Mutating a minibinder against a Desemzia incerta response regulator

The target is a response regulator from Desemzia incerta, or possibly one domain of it: MNHKQRVKISIIDEDPIFLSALYHTLDSIDSEIYPIELKTFSDGLLFINDEWSLSNQPQIIILNDFLPKKSGLELIQLLRKRPENKNDNIIMMTQGISEDDIIFAYKSGIDFHLRKPFSLRVFKARMESMIGRIGKYE

The starting binder: SRKEEFIERVLELARPEIKRLLREGGVPEEDVEEVADELIEQIREPLERYVEMVDDPDDLENEREFVLAALDYVRQVLEKIRRQ

Predicted starting complex, target first:
């Protein structure tokens, strides 16, 4: 309570405009209340191979279901096998996938499914809530 | 429609800043309008994809974030040209 950890947030999406819009949405969060470190990636291999992905800080990984080279599901499966990311909070953004694919994503290890379309204002509020819970620690 | 109004509002707000970035990036004044038009059409496509997903018009209250995203895109394009 007296000491907040900074939460690392990674956003992975190949759409440069949407990726940047998400970035600016989260960058607008009051860092005095919700201390975060934020980085974006255009594909999952860039994220996995970046030292940024290896962290002793709490981490939230927001990834699109469709990604070049390795799909969102493939990336999730890789991340859950890595000790550094095994306990990270993974949010998968989706559009138009089947209920069976959503169920499989949860079985593969996502913590939350965020179906497009979603309000960026609501997204910001949800992320603030999550950051506050994760960064409050023991 | 509200979806079309959102797109045009974002592009309208971004256009003066896009032109400023082009000038700072060394684009000759006689070319600024044509280059800005081309970039705006490149930015329009992802905006159209976004609004196509939106069912509730109230979700279209994020013009600022998309204006900033448009400018980031232009900076990336200019950086690639500079390195070539």
């Amino acid at each position: 309570m007296n000491h907040k950890q900074r939460v690392k947030i990674s956003i992975i999406d190949e759409d440069p405009i949407f990726l940047s819009a998400l970035y600016h949405t989260l960058d607008s969060i009051d860092s005095e209340i919700y201390p975060i470190e934020l980085k974006t990636f255009s594909d999952g291999l860039l994220f996995i191979n970046d030292e940024w992905s290896l962290s002793n800080q709490p981490q939230i990984i927001i990834l699109n279901d469709f990604l070049p080279k390795k799909s969102g599901l493939e990336l999730i499966q890789l991340l859950r096998k890595r000790p550094e990311n095994k306990n990270d909070n993974i949010i998968m953004m989706t559009q138009g996938i089947s209920e069976d694919d959503i169920i499989f994503a949860y079985k593969s290890g996502i913590d939350f499914h965020l179906r497009k379309p979603f309000s960026l204002r609501v997204f910001k509020a949800r992320m603030e809530s999550m950051i506050g819970r994760i960064g409050k620690y023991e | 429609s509200r979806k079309e109004e959102f797109i045009e509002r974002v592009l309208e707000l971004a256009r003066p800043e896009i032109k400023r970035l082009l000038r700072e990036g060394g684009v000759p004044e006689e070319d600024v309008e044509e280059v800005a038009d081309e970039l705006i059409e490149q930015i329009r496509e992802p905006l159209e994809r976004y609004v196509e997903m939106v069912d509730d018009p109230d979700d279209l209250e994020n013009e600022r974030e998309f204006v900033l995203a448009a400018l980031d895109y232009v900076r990336q394009v200019l950086e690639k040209i500079r390195r070539q």

All structures and outcomes here come from computational predictions of the interface, not from measurements.

Q: What is the predicted binding consequence of the binder mutations F66N/A69V?

A: Reduced binding is predicted. On the binder's third helix, Phe66 and Ala69 both rest against target Ile17 and Ala21, and Ala69 also meets Ser20. The variant cannot be placed reliably on the target. Losing a greasy ring or crowding a tight spot could each be responsible. The starting design remains the parent sequence.

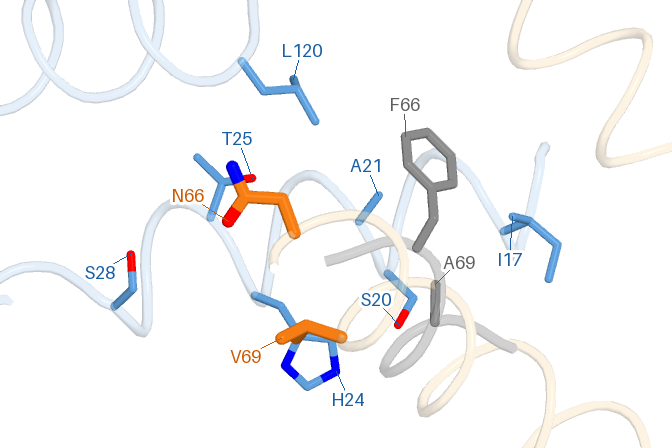
F66N/A69V laid onto the earlier pose near target Ile17, Ser20 and Ala21, with old side chains gray, new ones orange and target residues blue. Only one of the repeated predictions is pictured each time, with dashes for its possible hydrogen bonds; a bond that most other predictions lack is treated as absent in the text.

Q: True or false: E65I is predicted to outperform the parent sequence.

A: True, it is expected to bind better. Glu65, on the third helix, lies against target Ala21, His24 and Thr25. Isoleucine keeps Ala21 and His24, and probably suits this partly nonpolar patch better than a charge does. Elsewhere, binder Met53 gains target Phe18 and a backbone hydrogen bond to Phe118, while binder Glu61 loses its salt bridge to target Arg121. E65I joins the parent sequence.

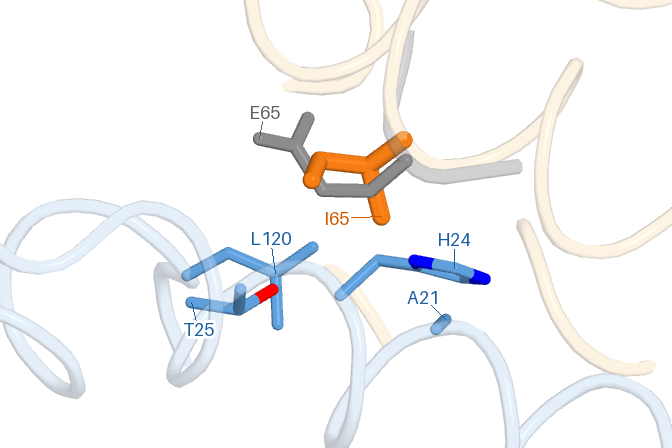
E65I with target Ala21, His24, Thr25 and Leu120.

Q: Thinking about E52L/L68F for the binder. Worth it?

A: Not for binding, as no change is expected. On the second helix, Leu52 settles against target Pro117, which Glu52 only grazes. On the third, Phe68 leans on target His24 just as Leu68 does. Binder Met53 also rearranges its contacts, so gains and losses may cancel. Neither mutation is kept.

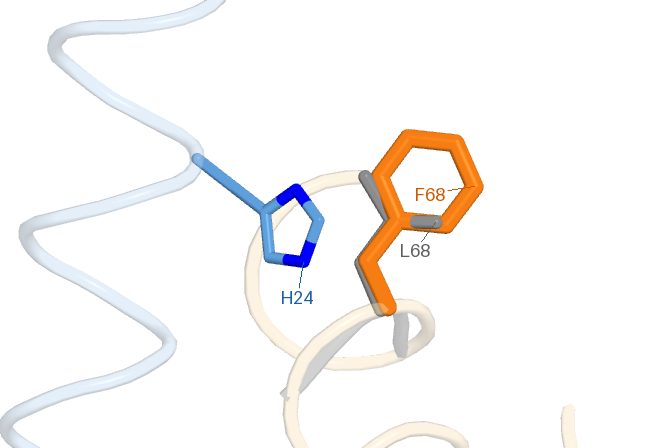
L68F beside target His24.

Q: Would F66Y be considered an affinity-maturing change in the model?

A: No, it erodes predicted affinity. Phe66 sits against target Ala21, whereas tyrosine meets Leu120 instead. The added hydroxyl probably fits poorly between these nonpolar side chains, so phenylalanine stays.

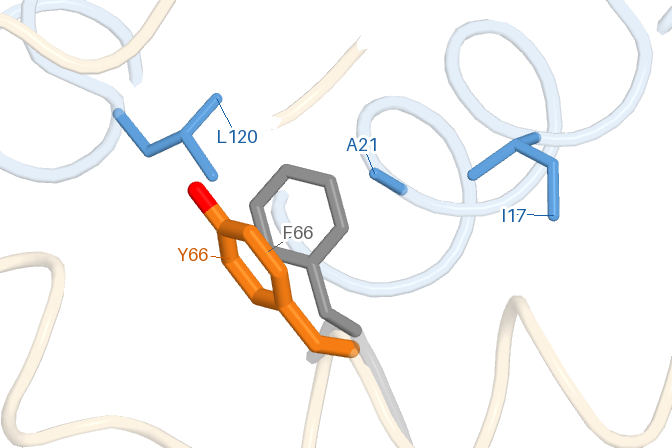
F66Y with target Ile17, Ala21 and Leu120.

Q: Predict the consequence of R64I for target engagement.

A: Weaker engagement is predicted. Arg64, on the third helix, only brushes target Ser28, and isoleucine makes no lasting contact. Binder Glu61 even gains a salt bridge to target Lys124, so the contacts do not explain the drop. Arg64 stays.

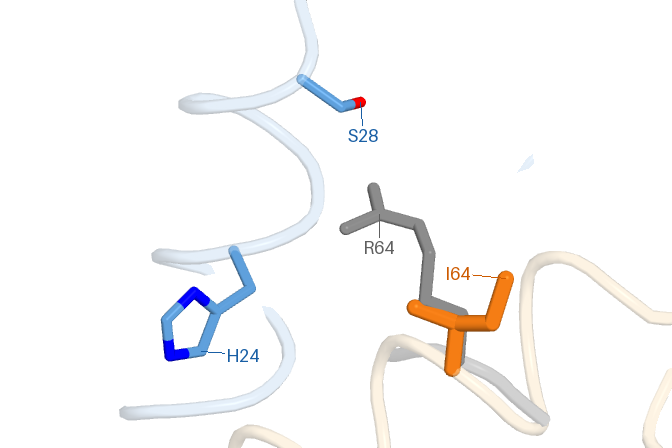
R64I near target His24 and Ser28.

Q: Is A70L predicted to improve binding, or is it a liability?

A: Neither; it looks neutral. Ala70, on the third helix, has no consistent target partner, while the longer leucine reaches target Ile17. An extra hydrophobic contact does not automatically help, and the mutation is dropped.

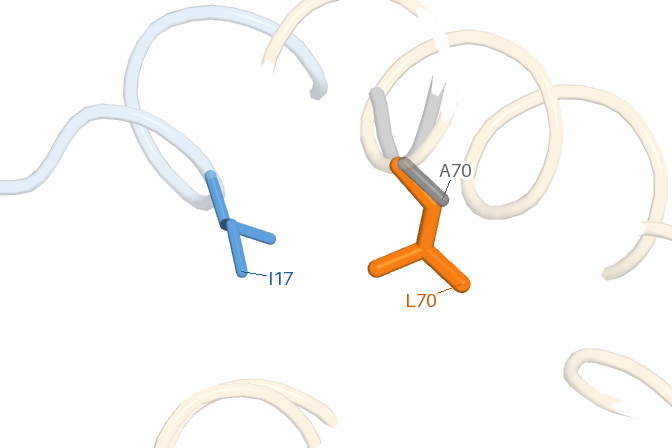
A70L beside target Ile17.

Q: How would you summarise the modelled effect of L47I/D72E on binding?

A: Greatly reduced binding is predicted. Leu47, on the second helix, skims target Ile17, and Asp72, on the third, hydrogen bonds to target Ser20 and His24. The variant has no dependable pose. Glutamate's extra length might spoil those bonds, or isoleucine's branching might disturb the binder's packing, but the two cannot be separated here. Both are discarded.

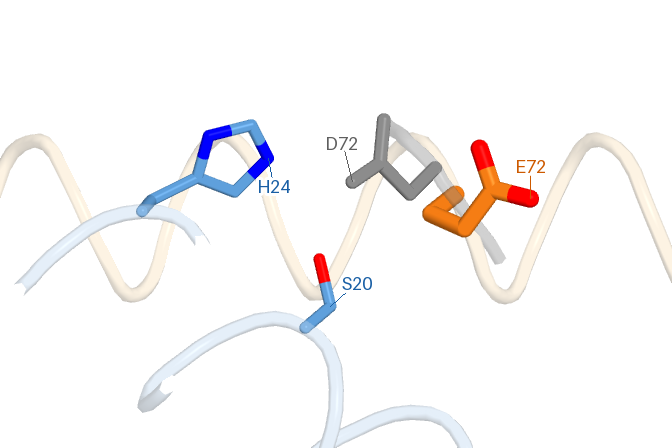
D72E with target Ser20 and His24.

Q: True or false: L68V would beat the parent sequence in predicted binding.

A: False, it is expected to underperform. Valine still touches target His24, as leucine does, but it is shorter and less comfortable in a helix. Either could matter, and both fit with phenylalanine being tolerated here alongside E52L. Leu68 stays.

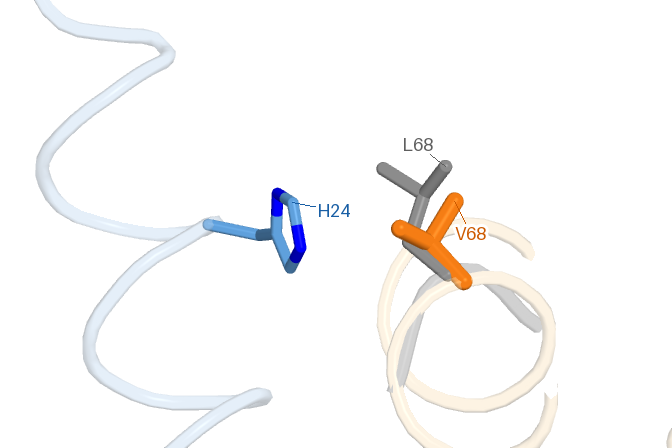
L68V beside target His24.

Q: What about V54I? Is it worth making?

A: Not for binding; the prediction is about the same. In the loop between the binder's second and third helices, valine and isoleucine both contact target Leu120, so the extra carbon seems to add little. The parent sequence is unchanged.

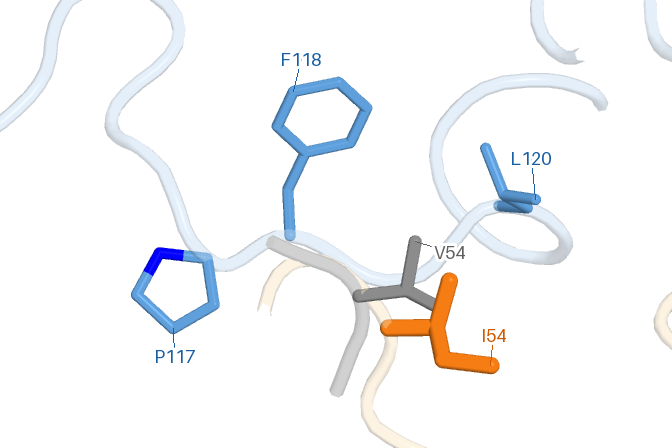
V54I with target Pro117, Phe118 and Leu120.

Q: Would D72L count as maturing the predicted affinity?

A: No, predicted affinity falls sharply. Leucine cannot make the hydrogen bonds that Asp72 forms with target Ser20 and His24, and it lies against Pro16 instead. New nonpolar contacts appear elsewhere without making up the loss. With the D72E variant also faring badly, this spot seems to favor a short hydrogen bond acceptor. Asp72 stays.

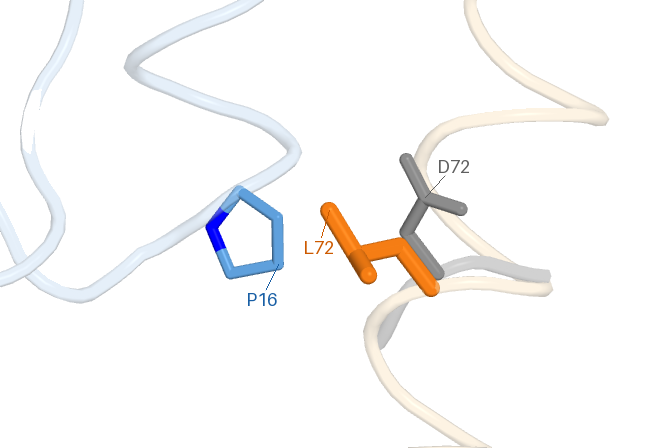
D72L near target Pro16, with the old binder laid onto the new pose.

Q: What do you predict D59E does to target engagement?

A: No real change is predicted. In the current parent sequence, loop residue Asp59 forms a salt bridge with target Arg121, which glutamate hardly reaches. That pairing therefore appears dispensable, though the swap brings no benefit and is not kept.

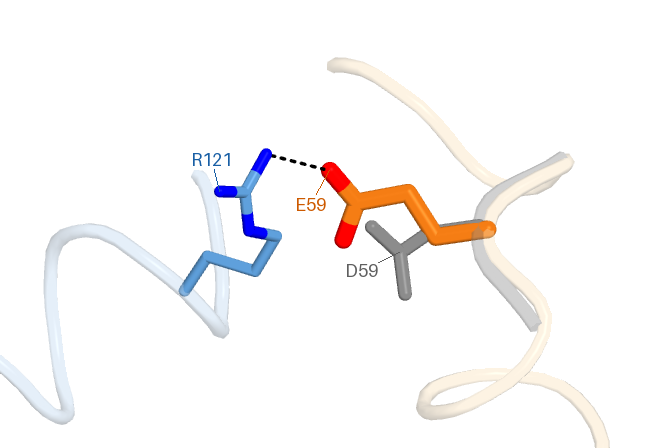
D59E beside target Arg121.

Q: In the model, does Y50N/I81R improve binding, or is it a liability?

A: It improves predicted binding by a large margin. Tyr50, on the second helix, hydrogen bonds to target Asp15 and lies against Asp15, Ile17 and Phe18. The smaller asparagine keeps the hydrogen bond and still meets Ile17 and Phe18. Position 81, on the third helix, has no stable target contact with either side chain. Less bulk may let the binder seat better, as its Ile65 now reaches target Thr25, but neither mutation can be credited alone. Both enter the parent sequence.

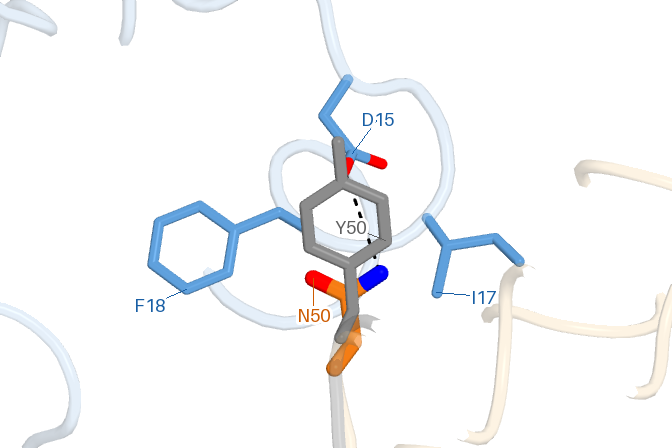
Y50N with target Asp15, Ile17 and Phe18.

Q: Summarise what E61R is expected to do to binding.

A: Reduced binding is expected. Glu61, early in the third helix, has only a glancing contact with target Ser28. Arginine presses against target Arg121, and the two positive charges probably repel. Binder Ile65 also loses target Thr25. Glu61 stays.

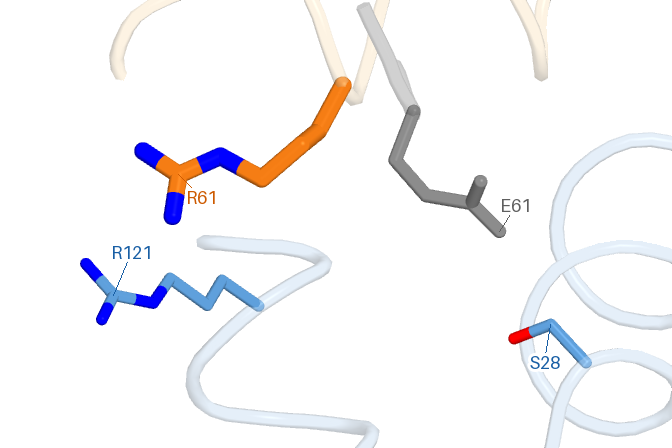
E61R with target Ser28 and Arg121.

Q: True or false: L47E is modelled to bind better than the parent sequence.

A: False, it is predicted to underperform badly. Glutamate makes fuller contact with target Ile17 than Leu47 does, but that puts a charge against a hydrocarbon side chain. Since the L47I variant also suffers, leucine's shape may help support the binder itself. It is retained.

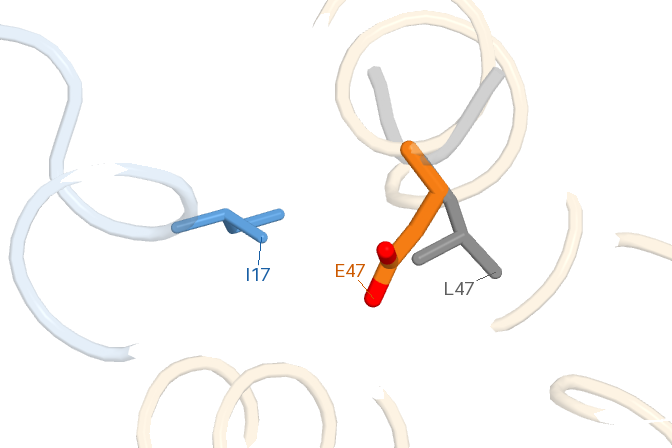
L47E beside target Ile17.

Q: Considering I65Y next. Worth it?

A: Probably not; binding is predicted to fall steeply. Ile65 now touches target Ala21, His24, Thr25 and Leu120. Tyrosine keeps His24 and Thr25 and hydrogen bonds to Ser28, but gives up Ala21 and Leu120. As with the original glutamate, a longer, polar-tipped side chain seems to suit this hollow less well than compact isoleucine, which stays.

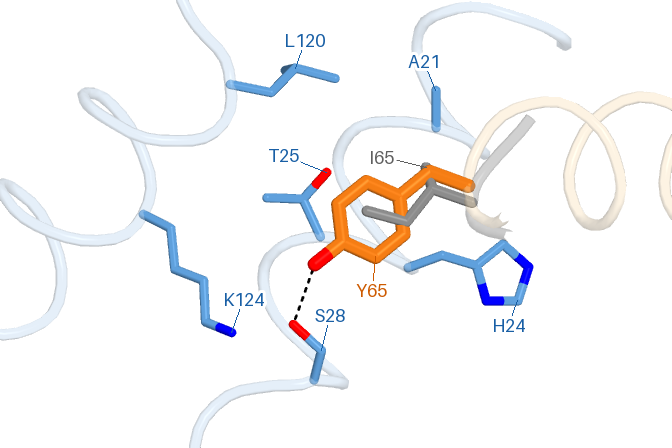
I65Y with target Ala21, His24, Thr25, Ser28 and Leu120.

Q: Would M53H/A69H be an affinity-maturing change, going by the prediction?

A: No, it severely erodes predicted affinity. Met53, on the second helix, nestles against target Phe18 and Leu120 and shares a backbone hydrogen bond with Leu120. Ala69 lies close against target Ser20 and Ala21. With histidines here, no convincing pose emerges. A rigid, polar ring could plausibly disrupt either site, and both mutations are rejected.

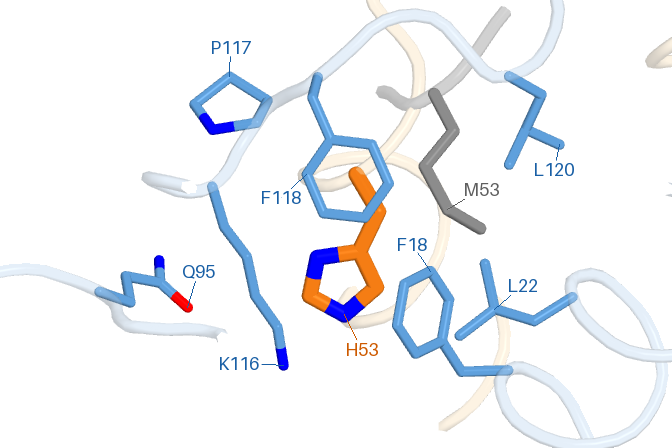
M53H among target Phe18, Lys116, Pro117, Phe118 and Leu120.

Q: Predict how D55Y changes target engagement.

A: Engagement is predicted to weaken. Asp55, in the binder's loop, hydrogen bonds to target Ser119 and forms a salt bridge with Arg121. Tyrosine loses both and only grazes target Phe118, which suggests that a small acidic side chain is useful here. Asp55 stays.

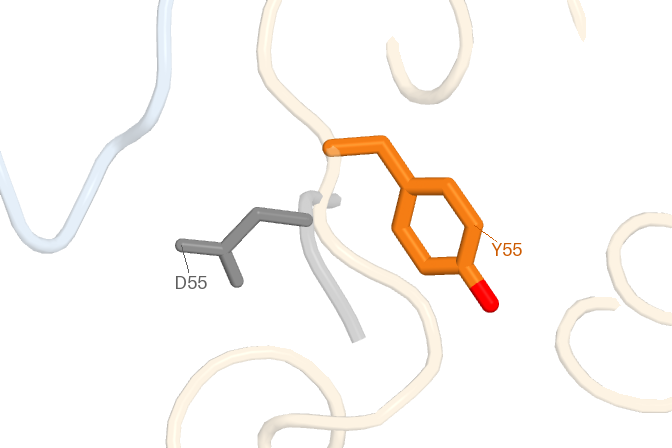
D55Y, with the old binder laid onto the new pose and no target residue close enough to draw.

Q: Is P46G expected to help binding, or is it a liability?

A: It improves predicted binding. In the second helix, proline and glycine alike make only marginal contact with target Ile17. Binder Met53 gains target Phe118, while binder Asn50 loses Ile17. Removing proline's ring may let the helix settle differently, though the contacts offer no clear explanation. P46G is kept.

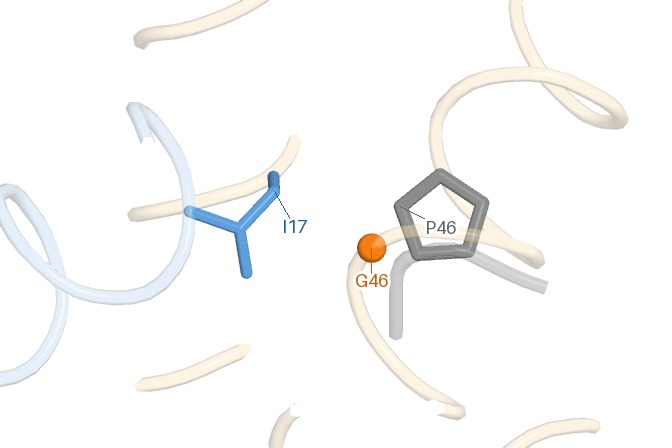
P46G near target Ile17.

The best design overall carries P46G/Y50N/E65I/I81R. It has a confidently modelled interface and is predicted to bind far better than the starting design.

Its sequence: SRKEEFIERVLELARPEIKRLLREGGVPEEDVEEVADELIEQIREGLERNVEMVDDPDDLENERIFVLAALDYVRQVLEKRRRQ

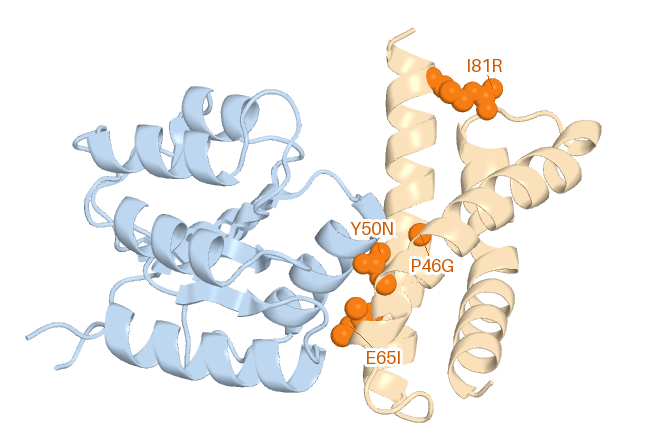
The final complex, with the target pale blue, the binder pale orange and side chains that differ from the start as orange spheres.

So what does this target want from a binder? The predictions favor well-fitted hydrophobic side chains over its nonpolar surface. Binder Met53 covers target Phe18, Phe118 and Leu120, Ile65 sits among Ala21, Thr25 and Leu120, and Phe66 meets Ile17, Ala21 and Leu120. Binder position 68 favors a side chain larger than valine against target His24, and Tyr73 rests on target Pro16 and Ile17. Position 69 probably needs to stay small, although it is only ever changed alongside another residue.

Around that core, the predictions favor specific polar partners. Binder Asp72 bonds to target Ser20 and His24, binder Asp55 to target Ser119 and Arg121, and binder Arg49 and Asn50 to target Asp15. Glycine is preferred to proline at binder position 46, and Asn50 is supported only in combination with Arg81.

The models argue against tyrosine at binder positions 55, 65 or 66, a charge at 47, replacing Asp72 or Arg64, and a positive charge facing target Arg121. Added hydrophobic bulk at 54 or 70 brings no predicted gain, so matching shape and chemistry appears to matter more than simply adding contacts.